Biochemist: The target is a DUF3806 domain-containing protein from Sanguibacter, or possibly one domain of it: MKPLLRAHGRTTPSAPAPGPQDGAVSLRDASVVELVWMEELRQHLRAPGADLRSVGYLSSLFDAYCRAWHRAPASDRWDPDYLVSALGVCLGDVLVRQCSSSRWQVVADEPRTTVAVRNDLFRRTFFPVDAVARRWLTAELDWMPGFVTSTGALLQRGALRTLAAEQR

The starting design is a 69-residue minibinder: MAEKELKSKSSAEKRKKFMELFEEYKEKTGDGNPDSSWLYNFLKFLASKLGIPFSGYYLFKFLKDIFFR

Predicted structure:
């Protein structure tokens, strides 16, 4: 997971997508590689009693690990990429579940790819792995339930605007 | 453990190995539906063939190198 390791050298990568004229950015369905990568991450968090569909569970897991990691001396800090990536995929699964017109896609930017949750009806793209990474870097806690609620509200407003536009 | 050997391979070599094992697994199991259960079993197969633990950091890093590079 590169966004976390590059926080000091890179701004948030979830910017409004650069146009096709930027050369490398494209959208495509997940290939078997991305599907397997995401499934491995889900398996990392699967455990008896773990409800990966629960925003509250995911939020509590993030808060506990993020708090502990930032309070630990640097010499005791493990590489958070694995956990941040796993929480990001599980958060993205929540976003996909919120709306039937949302689905996983892959954003290709030059030789690199990033998983995203895309809603074509509203032309909205969310980068849940980056969203988790950003809050991890800033030690921002208790953000996940509000993030999910706000994302759902945006999708509902977008649906109403899209339906109105189609009826014109 | 095979972690030093995996680290020395290029992303292209890792992707080639992944695709070879993916095709082998598909032949072994028939036309697997790529649902969660099938993907889980493929992950177990992949870890076994690579000589690394099924769960943990090494499989994550192997897949990350293929996905990102």
């Amino acid at each position: 997971m590169k966004p976390l390791l590059r926080a000091h050298g890179r701004t948030t990568p979830s910017a409004p997508a650069p146009g096709p004229q930027d050369g490398a950015v494209s959208l495509r369905d997940a290939s078997v590689v991305e599907l397997v990568w995401m499934e491995e991450l889900r398996q990392h968090l699967r455990a008896p009693g773990a409800d990966l569909r629960s925003v509250g569970y995911l939020s509590s897991l993030f808060d506990a690990y993020c708090r502990a990691w930032h309070r630990a001396p640097a010499s005791d800090r493990w590489d958070p990429d694995y956990l941040v990536s796993a929480l990001g995929v599980c958060l993205g699964d929540v976003l996909v579940r919120q709306c039937s017109s949302s689905r996983w896609q892959v954003v290709a930017d030059e030789p690199r790819t990033t998983v995203a949750v895309r809603n074509d009806l509203f032309r909205r793209t969310f980068f849940p792995v980056d969203a988790v990474a950003r809050r991890w870097l800033t030690a921002e806690l208790d953000w996940m339930p509000g993030f999910v609620t706000s994302t759902g509200a945006l999708l509902q407003r977008g649906a109403l605007r899209t339906l109105a536009a189609e009826q014109r | 453990m095979a972690e030093k050997e995996l680290k020395s391979k290029s992303s292209a070599e890792k992707r080639k190995k992944f695709m070879e094992l993916f095709e082998e697994y598909k032949e072994k199991t028939g036309d697997g539906n790529p649902d969660s259960s099938w993907l889980y079993n493929f992950l177990k197969f992949l870890a076994s063939k690579l000589g690394i633990p099924f769960s943990g950091y090494y499989l994550f890093k192997f897949l990350k190198d293929i996905f990102f590079r």

Where does it sit?

Structural biologist: Mostly along the target's helical stretch from Val32 to His44, reaching Asp79, Asp81, Tyr82 and Ser85, and the strand residues Thr113 to Val115. All structures here are computed, and each mutation's effect is deduced from a model's rating of the interface, not measured. Each variant is compared with the reference, the best design so far.

Biochemist: What does F60R do, in the binder's third helix?

Structural biologist: It is predicted to diminish binding sharply. Phe60 lies against target Trp37, Leu41, Asp81, Tyr82 and Ser85, whereas arginine keeps only Tyr82. Binder Gly56 and Tyr57 also lose hydrogen bonds. A flexible, charged chain probably cannot fill the ring's place.

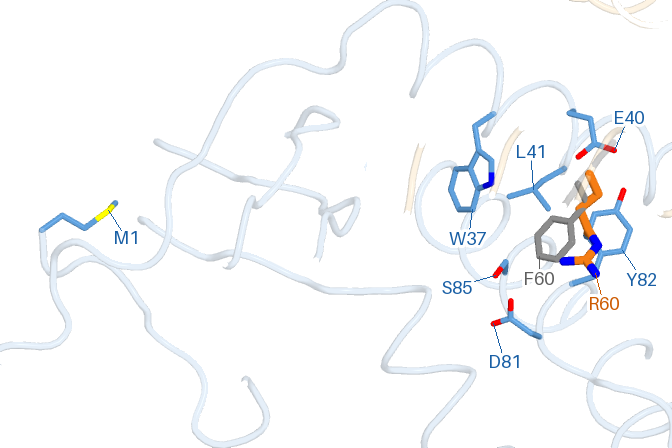
F60R near target Trp37, Leu41 and Tyr82, with the old side chain gray, the new one orange and target residues blue. These views use one predicted model apiece and draw its polar contacts as dashes; only those that persist from model to model count as bonds in the text.

Biochemist: And F67V, in the binder's tail?

Structural biologist: That ranks higher and becomes the reference. Valine gives up the ring's packing on target Thr113 to Val115, but retains Glu34, Trp37 and the backbone hydrogen bond to Thr113, and adds Val33. A compact side chain may sit more easily against this helix.

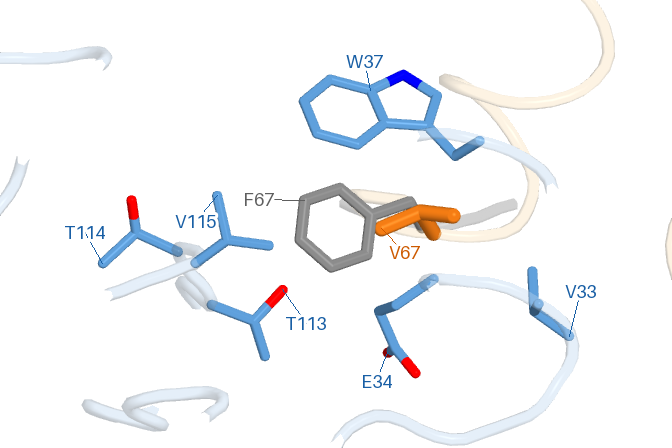
F67V with target Val33, Glu34, Trp37 and Thr113 to Val115.

Biochemist: What about S36R with V67I?

Structural biologist: The pair ranks about level, so neither is kept. Isoleucine repeats valine's contacts. Where Ser36 only grazes target Glu39, arginine forms salt bridges with Glu39 and Asp93, but nearby target Arg42 may repel it and cancel the gain.

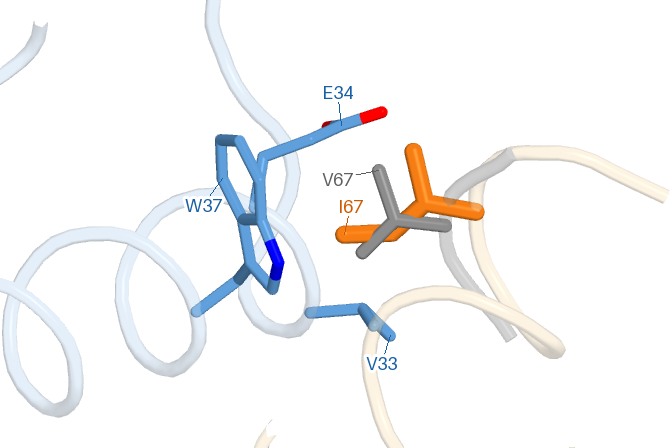
V67I beside target Val33, Glu34 and Trp37.

Biochemist: How does F22T fare, in the first helix?

Structural biologist: It is expected to reduce affinity. Phe22 rests on target Val32, which threonine hardly reaches, so the shorter, more polar residue probably leaves that greasy surface uncovered.

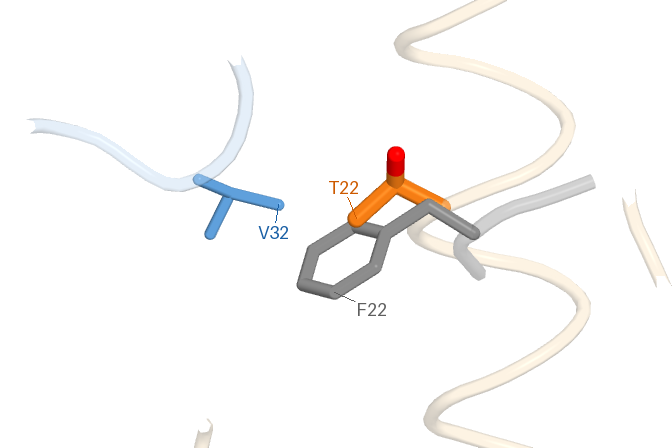
F22T opposite target Val32.

Biochemist: And F22M together with F54M?

Structural biologist: Predicted binding is essentially unchanged, and the reference stays. Met22 still covers target Val32, now joined by binder Trp38, suggesting that a long nonpolar chain can stand in for the ring. Met54 merely brushes target Glu40 and Gln43, where Phe54 packed against Gln43.

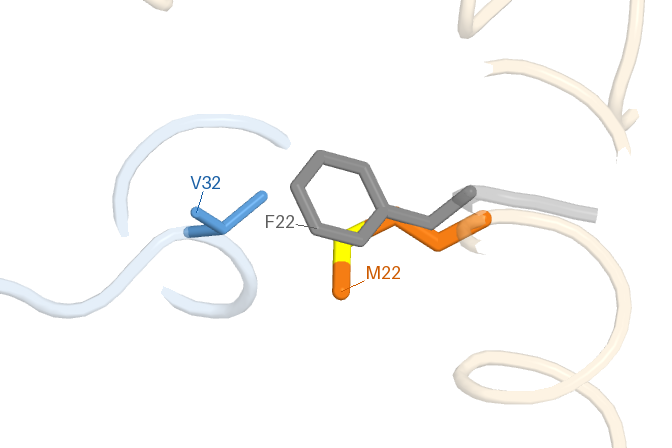
F22M next to target Val32.

Biochemist: What happens with K64Y, in the third helix?

Structural biologist: It is inferior by the score. Lys64 makes a salt bridge with target Asp81; tyrosine instead leans on target Pro3 and Leu4. That packing apparently fails to repay the lost charge pair.

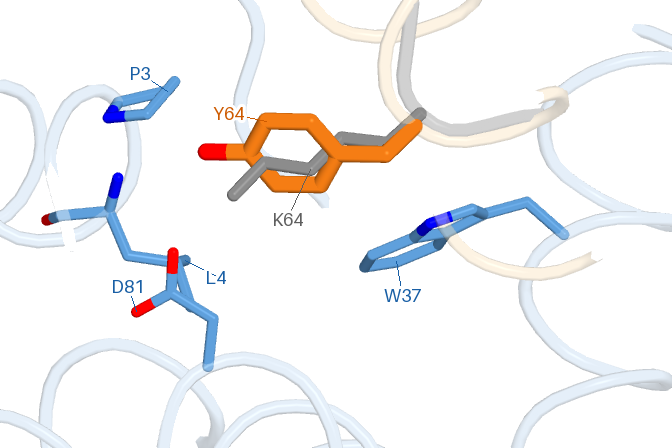
K64Y among target Pro3, Leu4, Trp37 and Asp81.

Biochemist: And D35S, in the loop before the second helix?

Structural biologist: It is predicted to boost binding and is carried forward. Neither residue touches the target consistently, so the effect looks indirect; perhaps removing a negative charge helps near an acidic surface. Binder Ser36 hydrogen-bonds to target Glu39, and binder Phe68 gains packing and a backbone hydrogen bond with target Glu34. Meanwhile, binder Val67 loses its backbone bond and Tyr57 its packing.

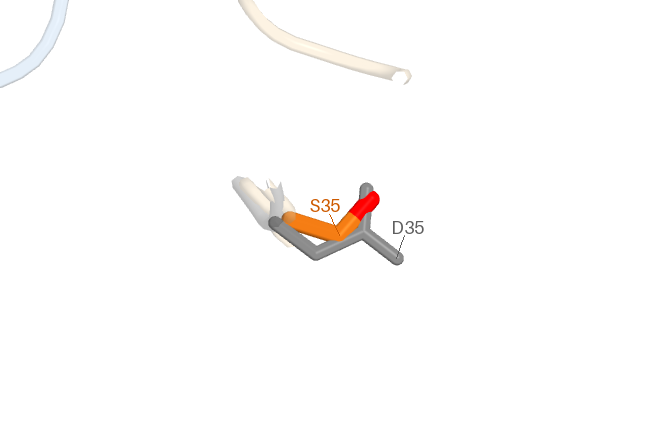
D35S, with the old binder laid onto the new pose and no target residue close enough to draw.

Biochemist: What about F22W plus F42Y?

Structural biologist: That variant is less likely to bind, by the model. The rings still meet target Val32 and Val36, respectively, but binder Ser36 and Phe68 lose their hydrogen bonds as other contacts shift. Added bulk or polarity may fit these valines poorly, though I cannot separate the mutations.

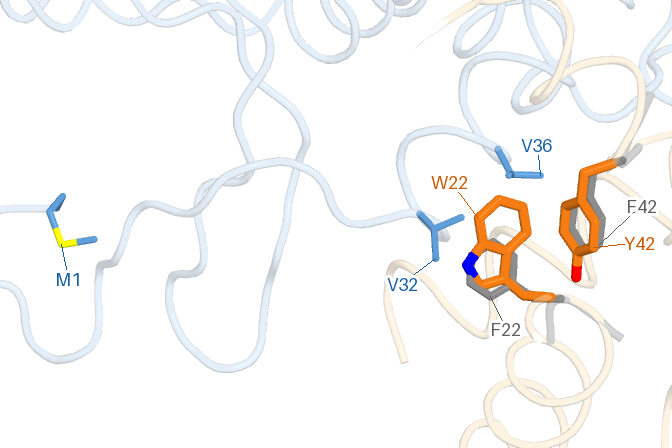
F22W and F42Y with target Met1, Val32 and Val36.

Biochemist: And R15F with F42M?

Structural biologist: Together they rank far lower. In the reference, Arg15 in the first helix packs against target Val33, and Phe42 in the second against Val36. The model cannot place this variant reliably, so there are no new contacts to interpret.

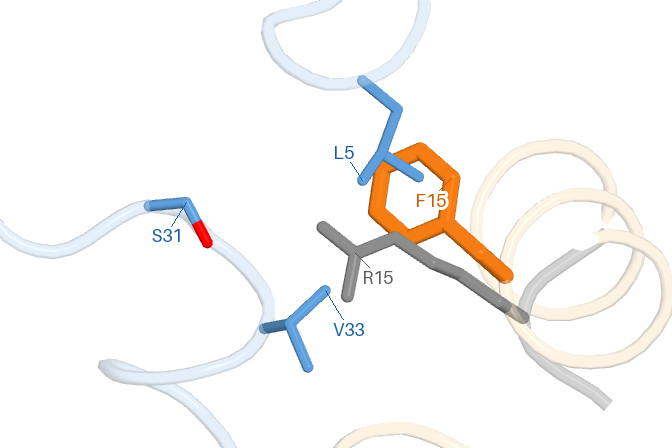
R15F near target Leu5, Ser31 and Val33, with the variant laid onto the earlier design's pose.

Biochemist: How about K4E and P34V?

Structural biologist: They make no real difference to the ranking and are dropped. Binder position 4 has no lasting target contact either way. Pro34, in a loop, rests on target Leu35, which valine only skims.

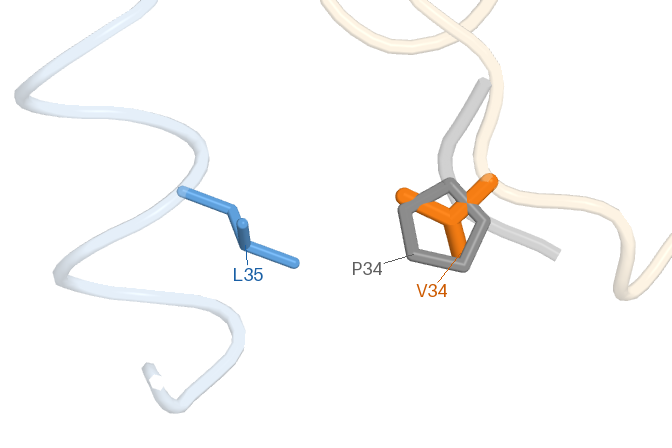
P34V beside target Leu35.

Biochemist: What does P34Q do?

Structural biologist: It also ranks about even, leaving the reference in place. Glutamine lets go of target Leu35, while contacts elsewhere come and go. That proline contact seems dispensable.

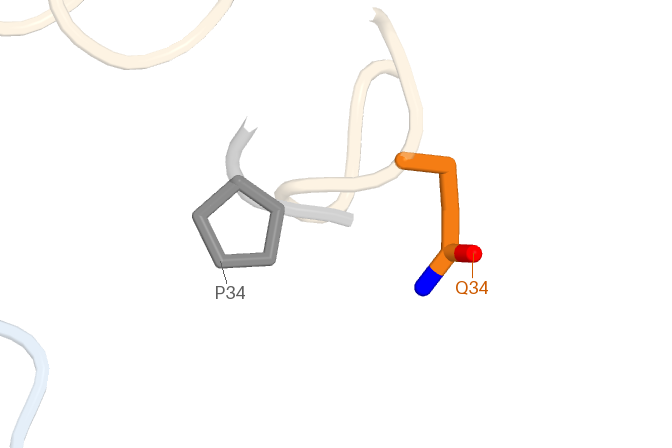
P34Q, with the old binder laid onto the new pose and no target residue near enough to show.

Biochemist: And F18V, in the first helix?

Structural biologist: It is expected to reduce affinity greatly. Phe18 spans target Val32, Val33 and Val36; valine reaches only Val33. Binder Leu43 also loses target Val36, and binder Phe68 loses target Glu34. Despite new polar contacts from binder Arg15, this hydrophobic patch seems to need a broad side chain.

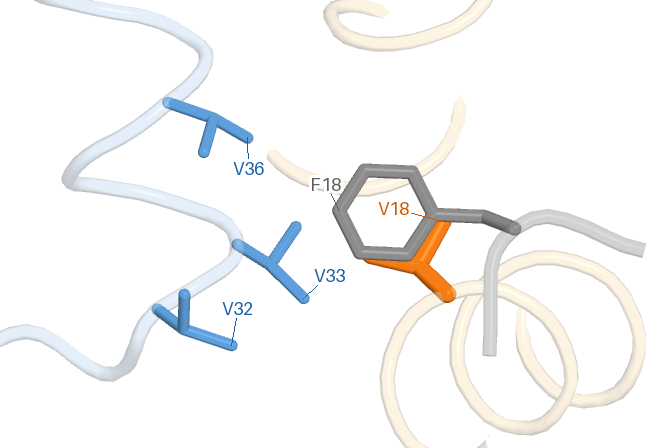
F18V facing target Val32, Val33 and Val36.

Biochemist: What about L39M, in the second helix?

Structural biologist: It is on a par by the score, and is not adopted. Methionine covers target Leu35, Val36 and Glu39 just as leucine does, so either nonpolar chain appears adequate.

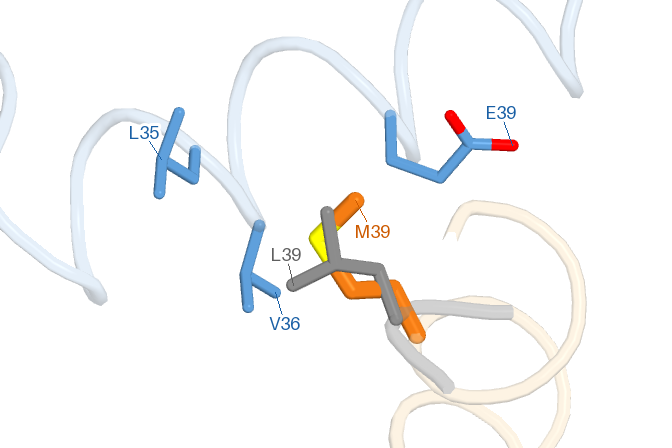
L39M against target Leu35, Val36 and Glu39.

Biochemist: And R15F by itself?

Structural biologist: It is far less likely to bind, by the model, so it suffices for a large drop without F42M. Again, no trustworthy pose emerges. Arginine's packing on target Val33 alone does not explain why the change is so costly.

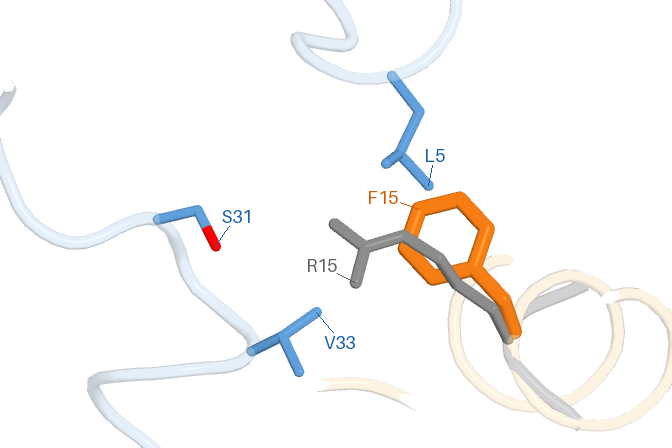
R15F alone, laid onto the earlier design's pose, by target Leu5, Ser31 and Val33.

Biochemist: What comes of L6T with S55P?

Structural biologist: The pair is expected to enhance affinity and becomes the reference. Binder position 6 stays clear of the target. Ser55 had no stable contact, but proline packs against target Gln43 and His44. Binder Phe54 gains packing on target Glu40 and Gln43, and binder Gly56 a backbone hydrogen bond to target Glu40, though binder Ser36 loses its bond. Proline may stiffen this loop usefully, but the pair shares the credit.

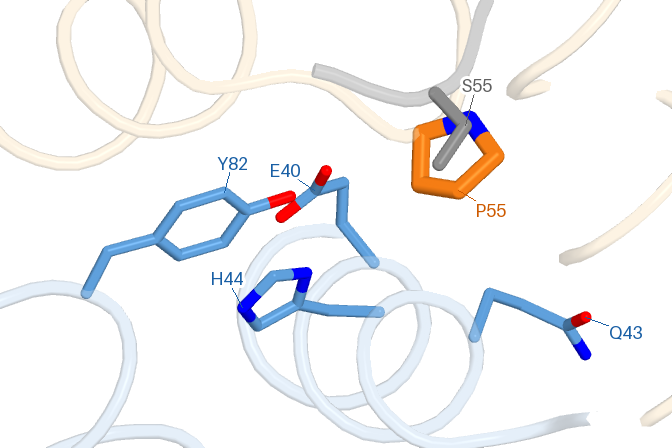
S55P with target Glu40, Gln43, His44 and Tyr82.

Biochemist: And F60E combined with F68A?

Structural biologist: That is far inferior by the score. Glu60 hydrogen-bonds to target Trp37 and touches Glu40 and Tyr82, but abandons Leu41, Asp81 and Ser85, and puts a negative charge among acidic residues. Ala68 loses the ring's hold on target Glu34, Trp37, Val106 and Thr113 to Val115. Either loss could be responsible.

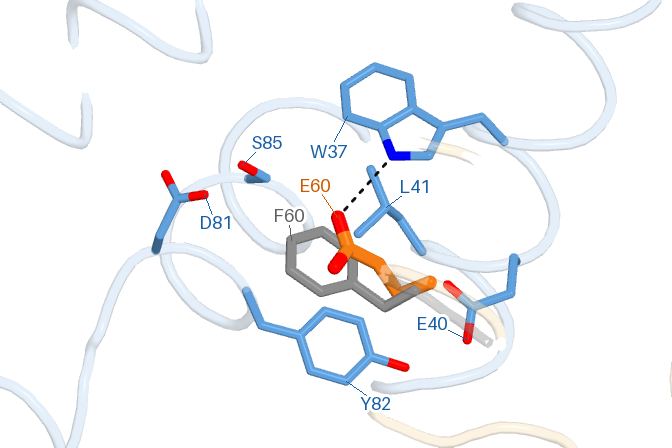
F60E amid target Trp37, Glu40, Leu41, Asp81, Tyr82 and Ser85.

Biochemist: How does P55N do?

Structural biologist: It ranks lower. Asparagine trades proline's packing on target Gln43 and His44 for a hydrogen bond to the His44 backbone, and binder Phe54 and Gly56 lose target Glu40. This supports the idea that proline shapes the loop.

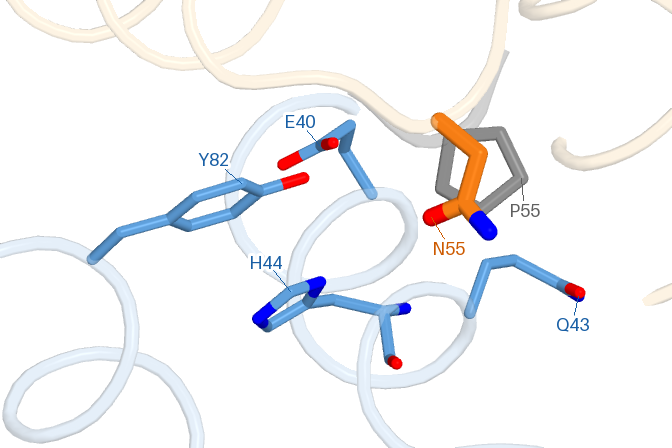
P55N near target Glu40, Gln43, His44 and Tyr82.

Biochemist: And L43R, in the second helix?

Structural biologist: It is predicted to diminish binding. Arginine keeps leucine's contacts with target Val36, Glu39 and Glu40 and adds a salt bridge to Glu40, but approaches target Arg46. Binder Tyr40 and Phe54 also lose their packing. Repulsion and disturbed neighbours probably outweigh the bridge.

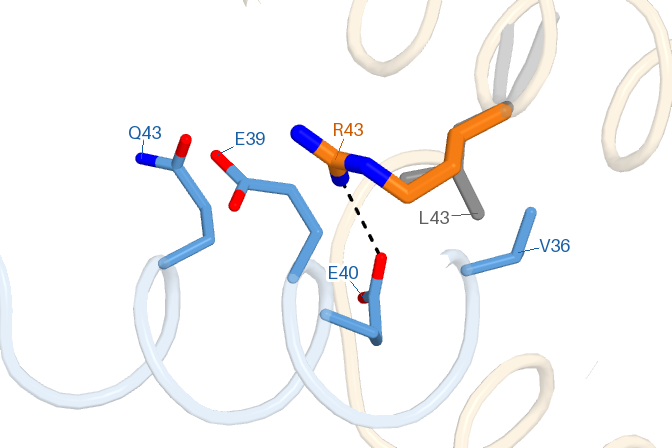
L43R with target Val36, Glu39, Glu40 and Gln43, the old binder laid onto the new pose.

Biochemist: Which design is best overall?

Structural biologist: The one carrying L6T, D35S, S55P and F67V, which ranks far above the start and has a confidently predicted interface: MAEKETKSKSSAEKRKKFMELFEEYKEKTGDGNPSSSWLYNFLKFLASKLGIPFPGYYLFKFLKDIVFR

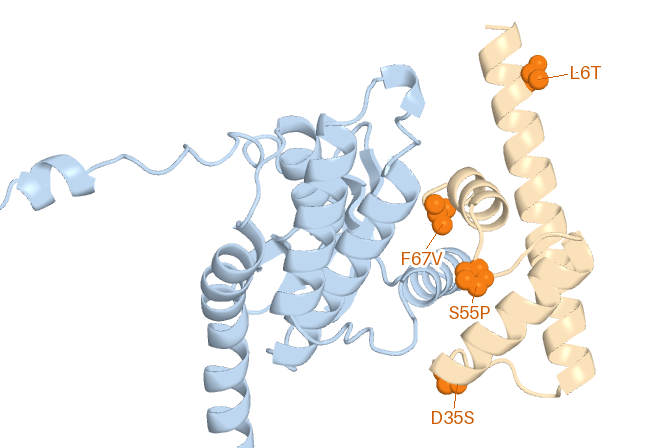
The final complex, with the target pale blue, the binder pale orange and side chains that differ from the start as orange spheres.

Biochemist: So what does this target want from a binder?

Structural biologist: The predictions favor broad nonpolar cover of the target's Val32, Val33 and Val36, with the binder supplying Phe18, phenylalanine or perhaps methionine at 22, leucine or methionine at 39, Phe42 and Leu43. They favor binder Phe60 against target Leu41 and Tyr82, Lys64 paired with target Asp81, and Pro55 against target Gln43 and His44. Serine is preferred to aspartate at binder position 35. The binder's tail does best with a compact branched residue at 67, while Phe68 covers target Trp37 and the strands, though its contribution is not isolated.

The predictions argue against shrinking binder positions 18 or 22, putting charge at 60, or replacing Arg15 with phenylalanine. New salt bridges bring no predicted gain where the added arginine also approaches one of the target's own.